Reshaping a nanobody against a winged helix protein

Our target is a winged helix DNA-binding domain-containing protein from unclassified Bdellovibrionales, possibly just one domain of it.

The target sequence: MGQMEFDRIIHQPVRTRIVAFLAKHGPTDYVTLRDQLGLSDGHMTTHMRELIGAEYVRFEKEFVDNKKPRTTYKLNATGRKRFAAYREVLKKLVEDRTNRRAEAV

The starting nanobody, numbered sequentially along its chain: QVQLQESGGGTVQPGGSLKLSCSAAPEISRRITAMGWFRQAPGQEREFVAGIRWFRGTTYYADSVKGRFTISRDNAMNAVYLQMNSVKAEDTAVYYCAAEILTFEGGEAGIEYYWGQGTQVTVSS

The two are predicted to dock like this:
Amino acid sequence: MGQMEFDRIIHQPVRTRIVAFLAKHGPTDYVTLRDQLGLSDGHMTTHMRELIGAEYVRFEKEFVDNKKPRTTYKLNATGRKRFAAYREVLKKLVEDRTNRRAEAV
Amino acid sequence: QVQLQESGGGTVQPGGSLKLSCSAAPEISRRITAMGWFRQAPGQEREFVAGIRWFRGTTYYADSVKGRFTISRDNAMNAVYLQMNSVKAEDTAVYYCAAEILTFEGGEAGIEYYWGQGTQVTVSS
């Protein structure tokens, strides 16, 4: 069983997708994030609330030329660190299984 | 509209112990991001006592209570407790439960704060 400790905040299908998207694409507004991931408003609300509450994601108001300010969401430093660790847990799981099957006694 | 309900207040002797509880109403419990305790003595401003971040569990304490008070939450995460040990006369106050609530309206996140009605703690011989 190994010591695989998945981050409970990230280890949920919807939240993993949100975190991965923000890690790859940087600050993103709500509508873009929702539509790119194909998520309902309910899924977005529920899971974004968890991520913001855990302080992995933050929201900011940004001014754009001659337009109203808009809110964007981004991983903060804690969120980036936790996602990196999450990926290492997944990599270790896959690597351990592959090593056992590849090694002849 | 009572969203937070305190209990456990009362009279306690100096050096004694008391445990306060606060329950969050179901309609706000899933939106809580932090909970804590504040207190107010007569003629004083309300002051922070202890707090706990909901998801990560990090605890914070005012210097005046460190080592004597402990904040905790239950496994169901719908209540918080304040264990008060080695109480002193200066701990006499009305203790208020507080909750930090994350709101989400039209994709716009925000923060709101809810307060309980308070429970009296009196330290006297």

Everything we say about structures and binding comes from computational prediction, not measurement.

We begin with T33→D in the binder's CDR1, where the threonine rests against G53 on a target helix. In our computational screen, this replacement is predicted to weaken binding. The mutant has no reliable placement on the target, so we cannot read off new contacts. A glycine surface offers no positive partner for a carboxylate, and burying that charge is probably costly. The starting design remains the running best.

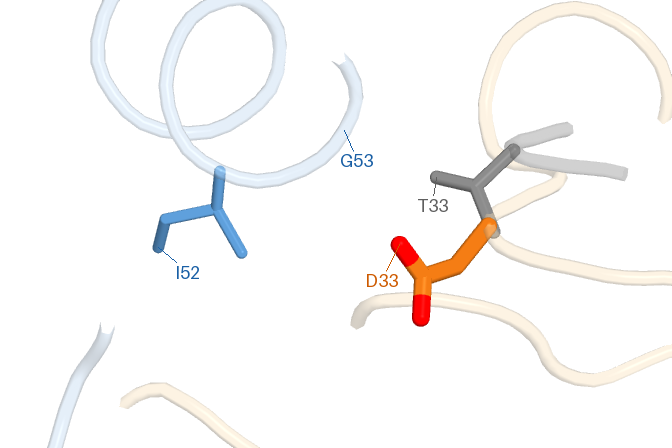
T33→D beside target I52 and G53, with the old side chain in gray, the new one in orange and target residues in blue. Each close-up shows one of several predicted models, with close polar atoms joined by dashes; only those that persist from model to model count as bonds in the text.

Now to CDR3, with L102→T + E108→T. The leucine lies against target R49 and I52, while the glutamate forms a salt bridge with target K61 and a hydrogen bond with T71. In this variant, predicted recognition of the target is poorer than in the running best. Again the pose is uncertain. Threonine has neither leucine's nonpolar reach nor glutamate's charge, so either loss could matter, and this pair cannot separate them.

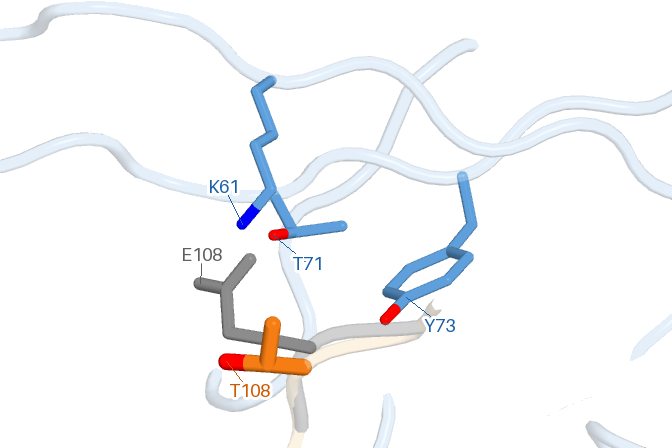
E108→T with target K61, T71 and Y73.

Consider A109→V, at a CDR3 alanine nestled against F59 and Y73 on the target's strands. This tends to worsen binding in the predictions. No dependable complex emerges. Valine adds two methyl groups close to the backbone, and a reasonable guess is that the aromatic rings leave too little room for them.

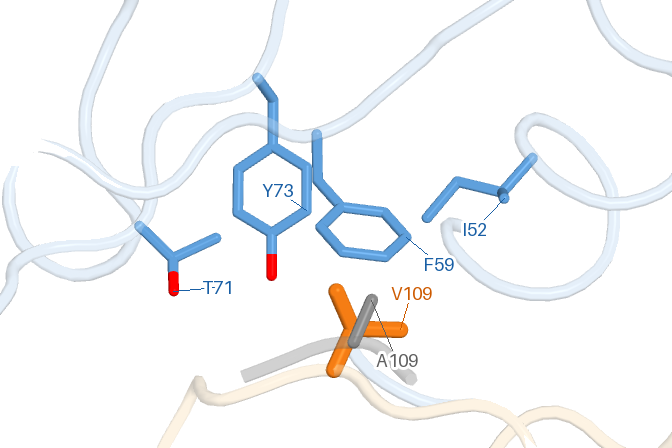
A109→V among target I52, F59, T71 and Y73.

Two residues along comes I111→W, where the isoleucine makes no consistent contact with the target. The computation predicts that this replacement strengthens binding. The tryptophan lies against target I52 and F59, bridging a helix and a strand. Its broad ring apparently covers a hydrophobic patch that isoleucine could not reach. We carry W111 forward in the running best.

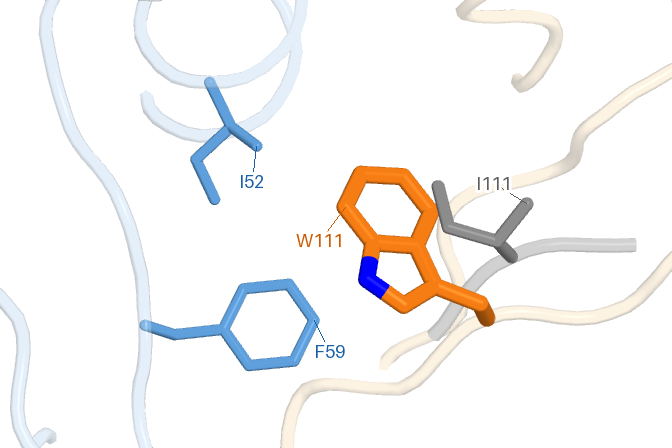
I111→W next to target I52 and F59.

Next we pair R31→G + R53→F. The binder's R31, in CDR1, only grazes target R49, and its R53, in CDR2, makes a salt bridge with E55 in a target loop. In this variant, modelled recognition is far poorer than in the running best. The mutant finds no convincing pose. Losing the charge pair may hurt, and glycine may loosen CDR1, but we cannot assign the blame to either.

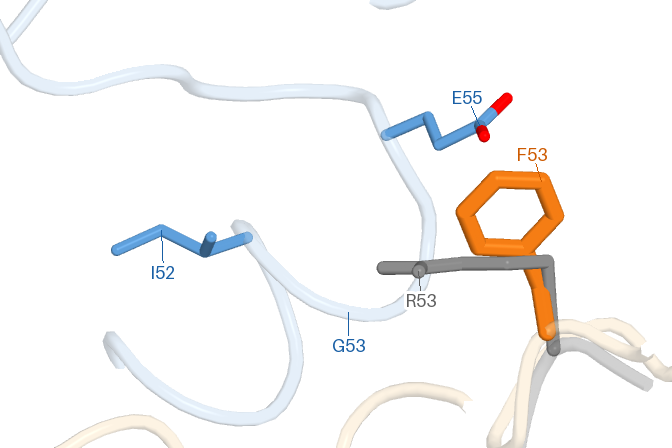
R53→F near target I52, G53 and E55.

Consider F104→P, at a CDR3 phenylalanine surrounded by target Y30, T45, M48 and Y73. The predicted tendency is toward much worse binding. There is no trustworthy pose to inspect, but the chemistry suggests a reason. Proline removes the large ring that fills this hollow and also restricts the loop's backbone.

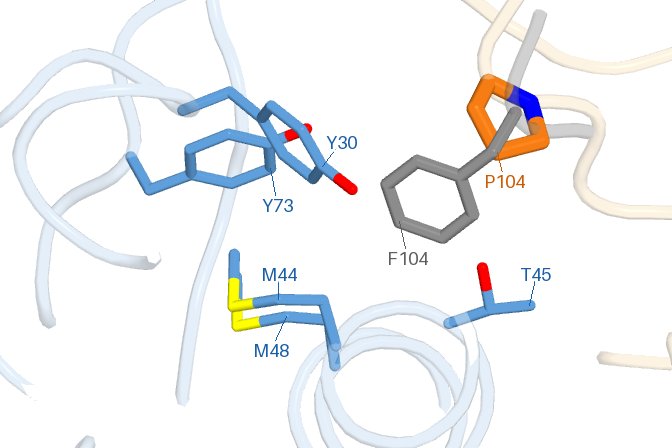
F104→P, laid onto the earlier design's pose, with target Y30, M44, T45, M48 and Y73.

We return to the binder arginine that pairs with target E55, this time with R53→Y alone. Our screen predicts weaker binding, and the mutant's placement is unresolved. Tyrosine can donate a hydrogen bond, but like phenylalanine it is neutral and rigid. This spot seems to prefer arginine's charge, its flexible reach, or both.

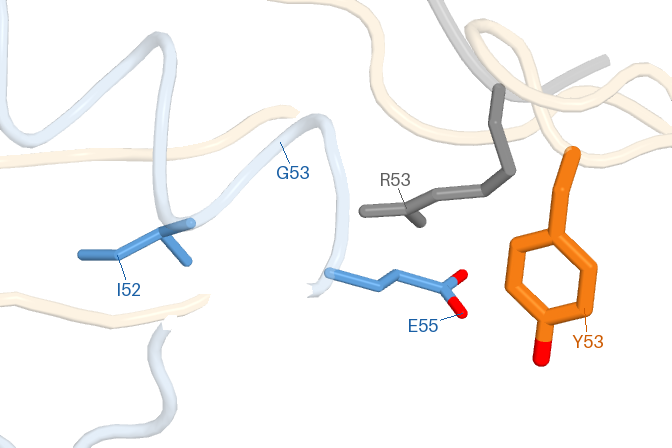
R53→Y near target I52, G53 and E55.

Now take R31→K + F104→W, changing the binder arginine that brushes target R49 and the ring that sits among target Y30, T45, M48 and Y73. In this variant, predicted recognition is improved over the running best. The lysine still only brushes R49. The tryptophan keeps all of phenylalanine's neighbors and adds a hydrogen bond to T45. A larger ring with a hydrogen bond donor plausibly suits the hollow, although the two replacements are not tested apart. Both go forward.

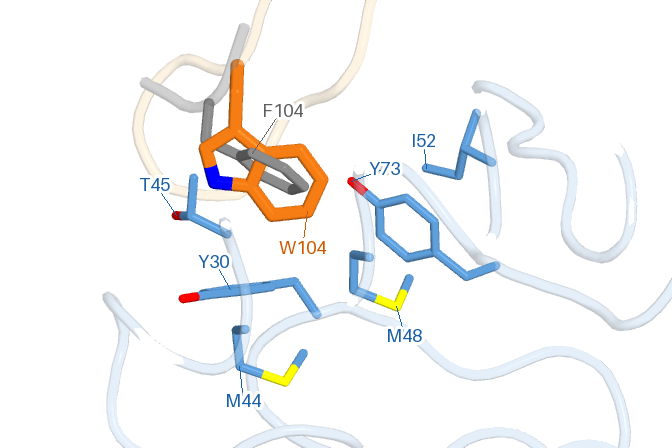
F104→W among target Y30, M44, T45, M48, I52 and Y73.

Consider W111→E, at the binder tryptophan now covering target I52 and F59. In the models, this tends to worsen binding sharply. Glutamate still touches F59 but loses I52. Farther away, binder T33 parts from target G53, and binder F55 loses both its contact with E50 and a backbone hydrogen bond to R8. A charged group seems a poor cover for this hydrophobic patch, and the disturbance appears to spread to the other loops.

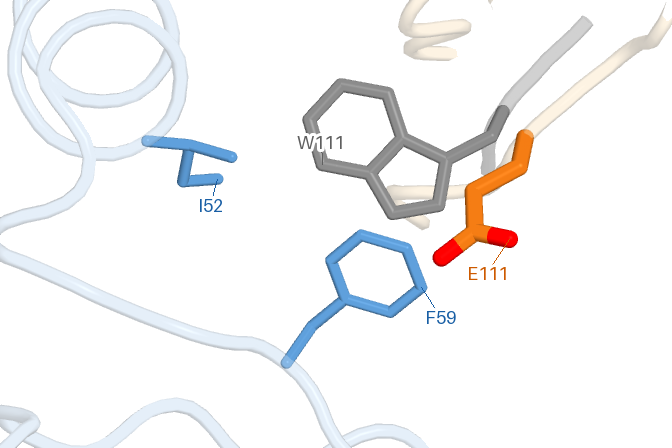
W111→E next to target I52 and F59.

That brings us to F55→W in CDR2. The phenylalanine lies along target R49, E50, G53 and A54, with its backbone hydrogen bonded to target R8. The screen predicts weaker binding for this replacement. Tryptophan keeps E50, G53 and A54 but gives up R49 and the bond to R8, and the neighboring binder R56 loses target Y56. The double ring probably cannot settle here without shifting the loop.

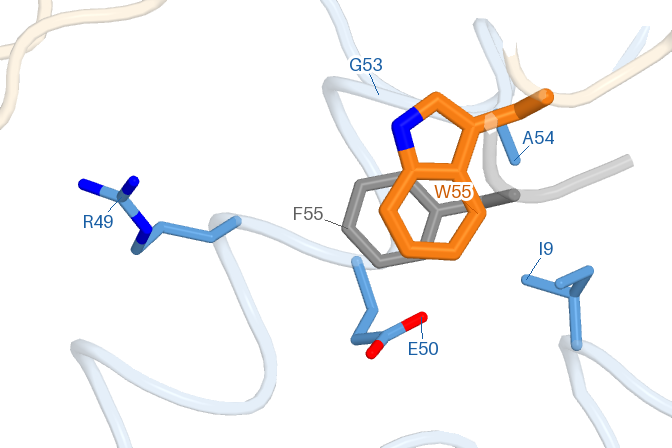
F55→W with target I9, R49, E50, G53 and A54.

Back in CDR3 we have G107→Y, where the glycine's backbone makes a hydrogen bond to target Y73. In this variant, computed recognition is improved over the running best. The tyrosine gives up that bond and reaches target Y30 and V31. Binder W104 switches its hydrogen bond from T45 to Y73, and both it and binder K31 now press against target R49. Meanwhile, binder F55 loses target A54, and binder R53 loses its salt bridge to E55, so that charge pair is evidently dispensable here. The added nonpolar contact likely outweighs the losses. Y107 joins the running best.

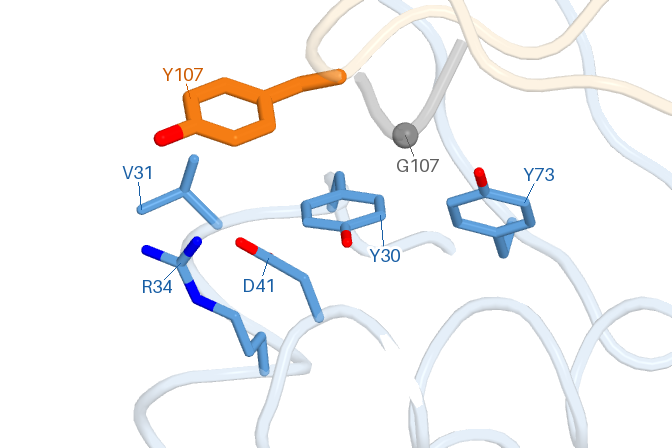
G107→Y with target Y30, V31, R34, D41 and Y73.

Consider R56→K in CDR2. The arginine touches target A54 and Y56, donates a hydrogen bond to the backbone of A54, and sits near the like charge of target R82. This replacement tends to leave predicted binding about where it is. Lysine keeps both neighbors and adds target I9, without the hydrogen bond or the close approach to R82, while binder T33 picks up target R49. The small gains and losses may simply cancel, and we keep the arginine.

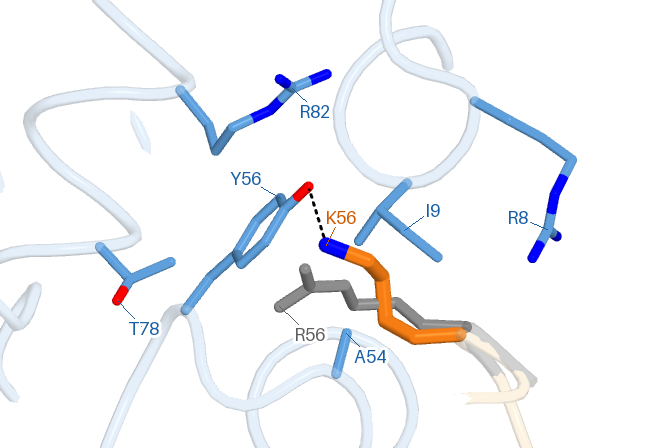
R56→K with target R8, I9, A54, Y56, T78 and R82.

Next door is F55→G, at the binder ring that now lies on target R49, E50 and G53 and whose backbone bonds to R8. Our screen predicts much weaker binding. Glycine makes only a backbone-to-backbone hydrogen bond with G53. New hydrogen bonds also join binder R53 to the backbone of target I52, and binder Y60 to target E55. Apparently these cannot make up for the ring's broad contact with the helix.

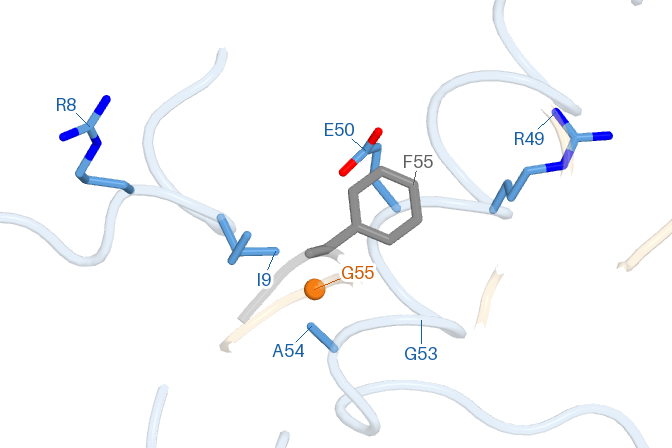
F55→G with target R8, I9, R49, E50, G53 and A54.

With K31→E we reverse the charge of the CDR1 lysine that leans on target R49. In this variant, predicted recognition is far poorer than in the running best. Yet the glutamate does form a salt bridge with R49, binder E108 regains its bridge to target K61, and binder A109 gains contact with Y73. Against that, the binder loses the hydrogen bonds from L102's backbone to target R49 and from W104 to Y73, along with E108's contact with R70. Perhaps the new partner draws R49 away from CDR3. An attractive charge pair has to be judged by what it does to its neighbors.

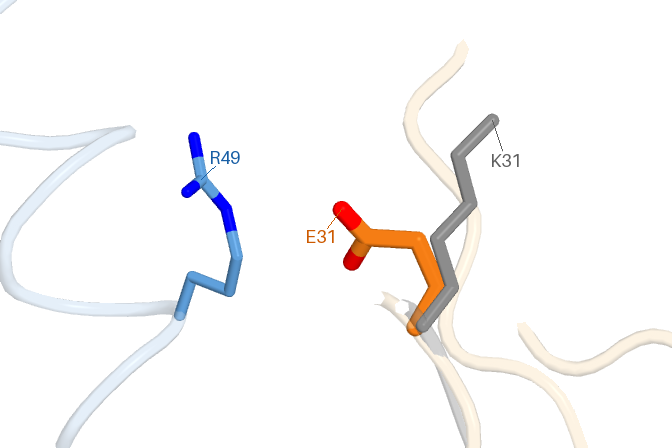
K31→E beside target R49, with the old binder laid onto the new pose.

Consider L102→A. This CDR3 leucine touches target R49, I52 and F59, and its backbone hydrogen bonds to R49. The replacement tends to worsen predicted binding greatly, and the models cannot place the mutant with confidence. Alanine could still make the backbone bond, so the missing hydrophobic bulk is the likelier cause. That fits the earlier pair that put threonine here.

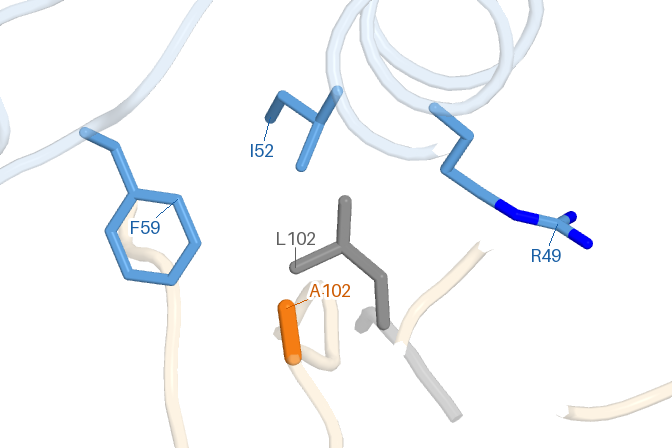
L102→A with target R49, I52 and F59.

In CDR2 we now combine F55→Y + R56→S. The phenylalanine lies on target R49, E50 and G53 with its backbone bond to R8, and the arginine engages target A54 and Y56 close to R82. The screen predicts essentially unchanged binding. Tyrosine preserves the ring's contacts and adds A54, whereas serine only skims G53 and A54. A single aromatic ring seems to suffice at binder position 55, and position 56 looks tolerant, though the two effects could be offsetting each other. Neither replacement is kept.

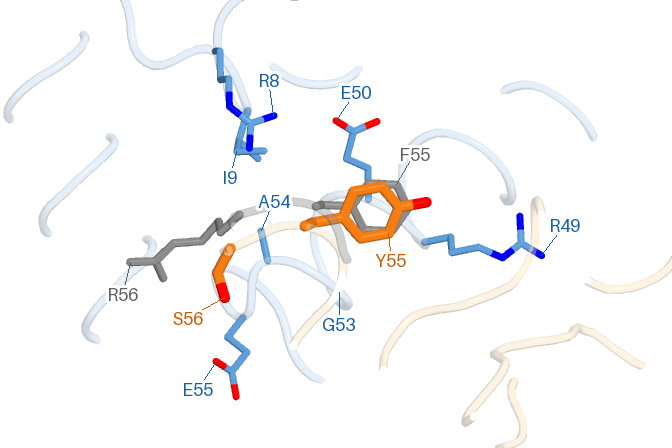
F55→Y + R56→S with target R8, I9, R49, E50, G53, A54 and E55.

We turn to G110→V, at a CDR3 glycine in only faint contact with target F59. In this variant, modelled recognition is improved over the running best. The valine itself has no steady contact with the target, but binder E108 recovers its salt bridge with K61. Valine may stiffen the loop in a useful shape, though the contacts alone do not establish that. We keep V110.

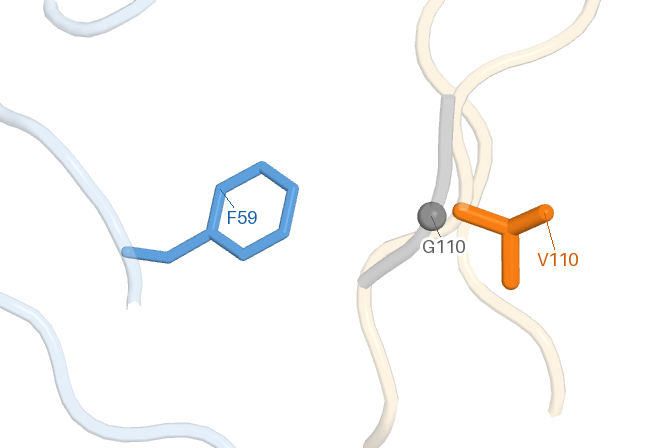
G110→V near target F59.

That mutant is our best design overall. It carries R31→K + F104→W + G107→Y + G110→V + I111→W, its modelled interface is confident, and it is predicted to bind far better than the starting nanobody.

Its sequence is: QVQLQESGGGTVQPGGSLKLSCSAAPEISRKITAMGWFRQAPGQEREFVAGIRWFRGTTYYADSVKGRFTISRDNAMNAVYLQMNSVKAEDTAVYYCAAEILTWEGYEAVWEYYWGQGTQVTVSS

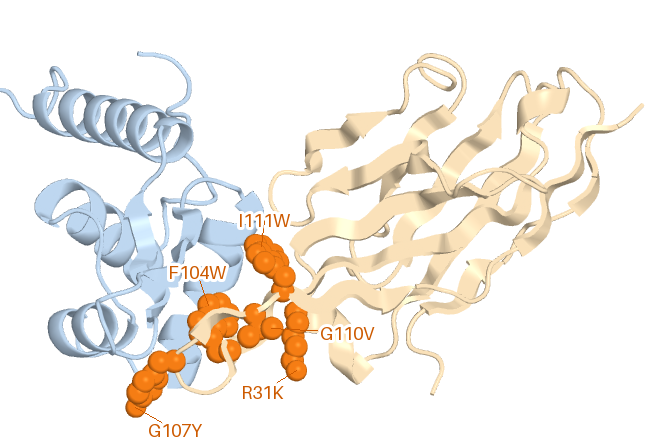
The final complex, with the target in pale blue, the binder in pale orange and the side chains that differ from the start as orange spheres.

So what does this target want from a binder? Above all, the predictions favor hydrophobic and aromatic coverage from CDR3. They favor leucine at 102 and tryptophan at 111 over target I52 and F59, a large aromatic at 104 among target Y30, T45, M48 and R49, and tyrosine at 107 against target Y30 and V31. Between these, a small alanine at 109 and a valine at 110 are preferred. Glutamate at 108 supplies polar contacts to target K61 and T71, although it was never replaced alone.

From the other loops, the predictions favor a single aromatic ring at binder position 55 along the target helix, threonine at 33 against target G53, and arginine at 53, which ends up bonded to that glycine's backbone. Lysine serves at 31, and 56 appears forgiving. They disfavor acidic side chains at 31, 33 and 111, tyrosine at 53, proline at 104, shrinking 55 or 102, and extra bulk in the form of tryptophan at 55 or valine at 109.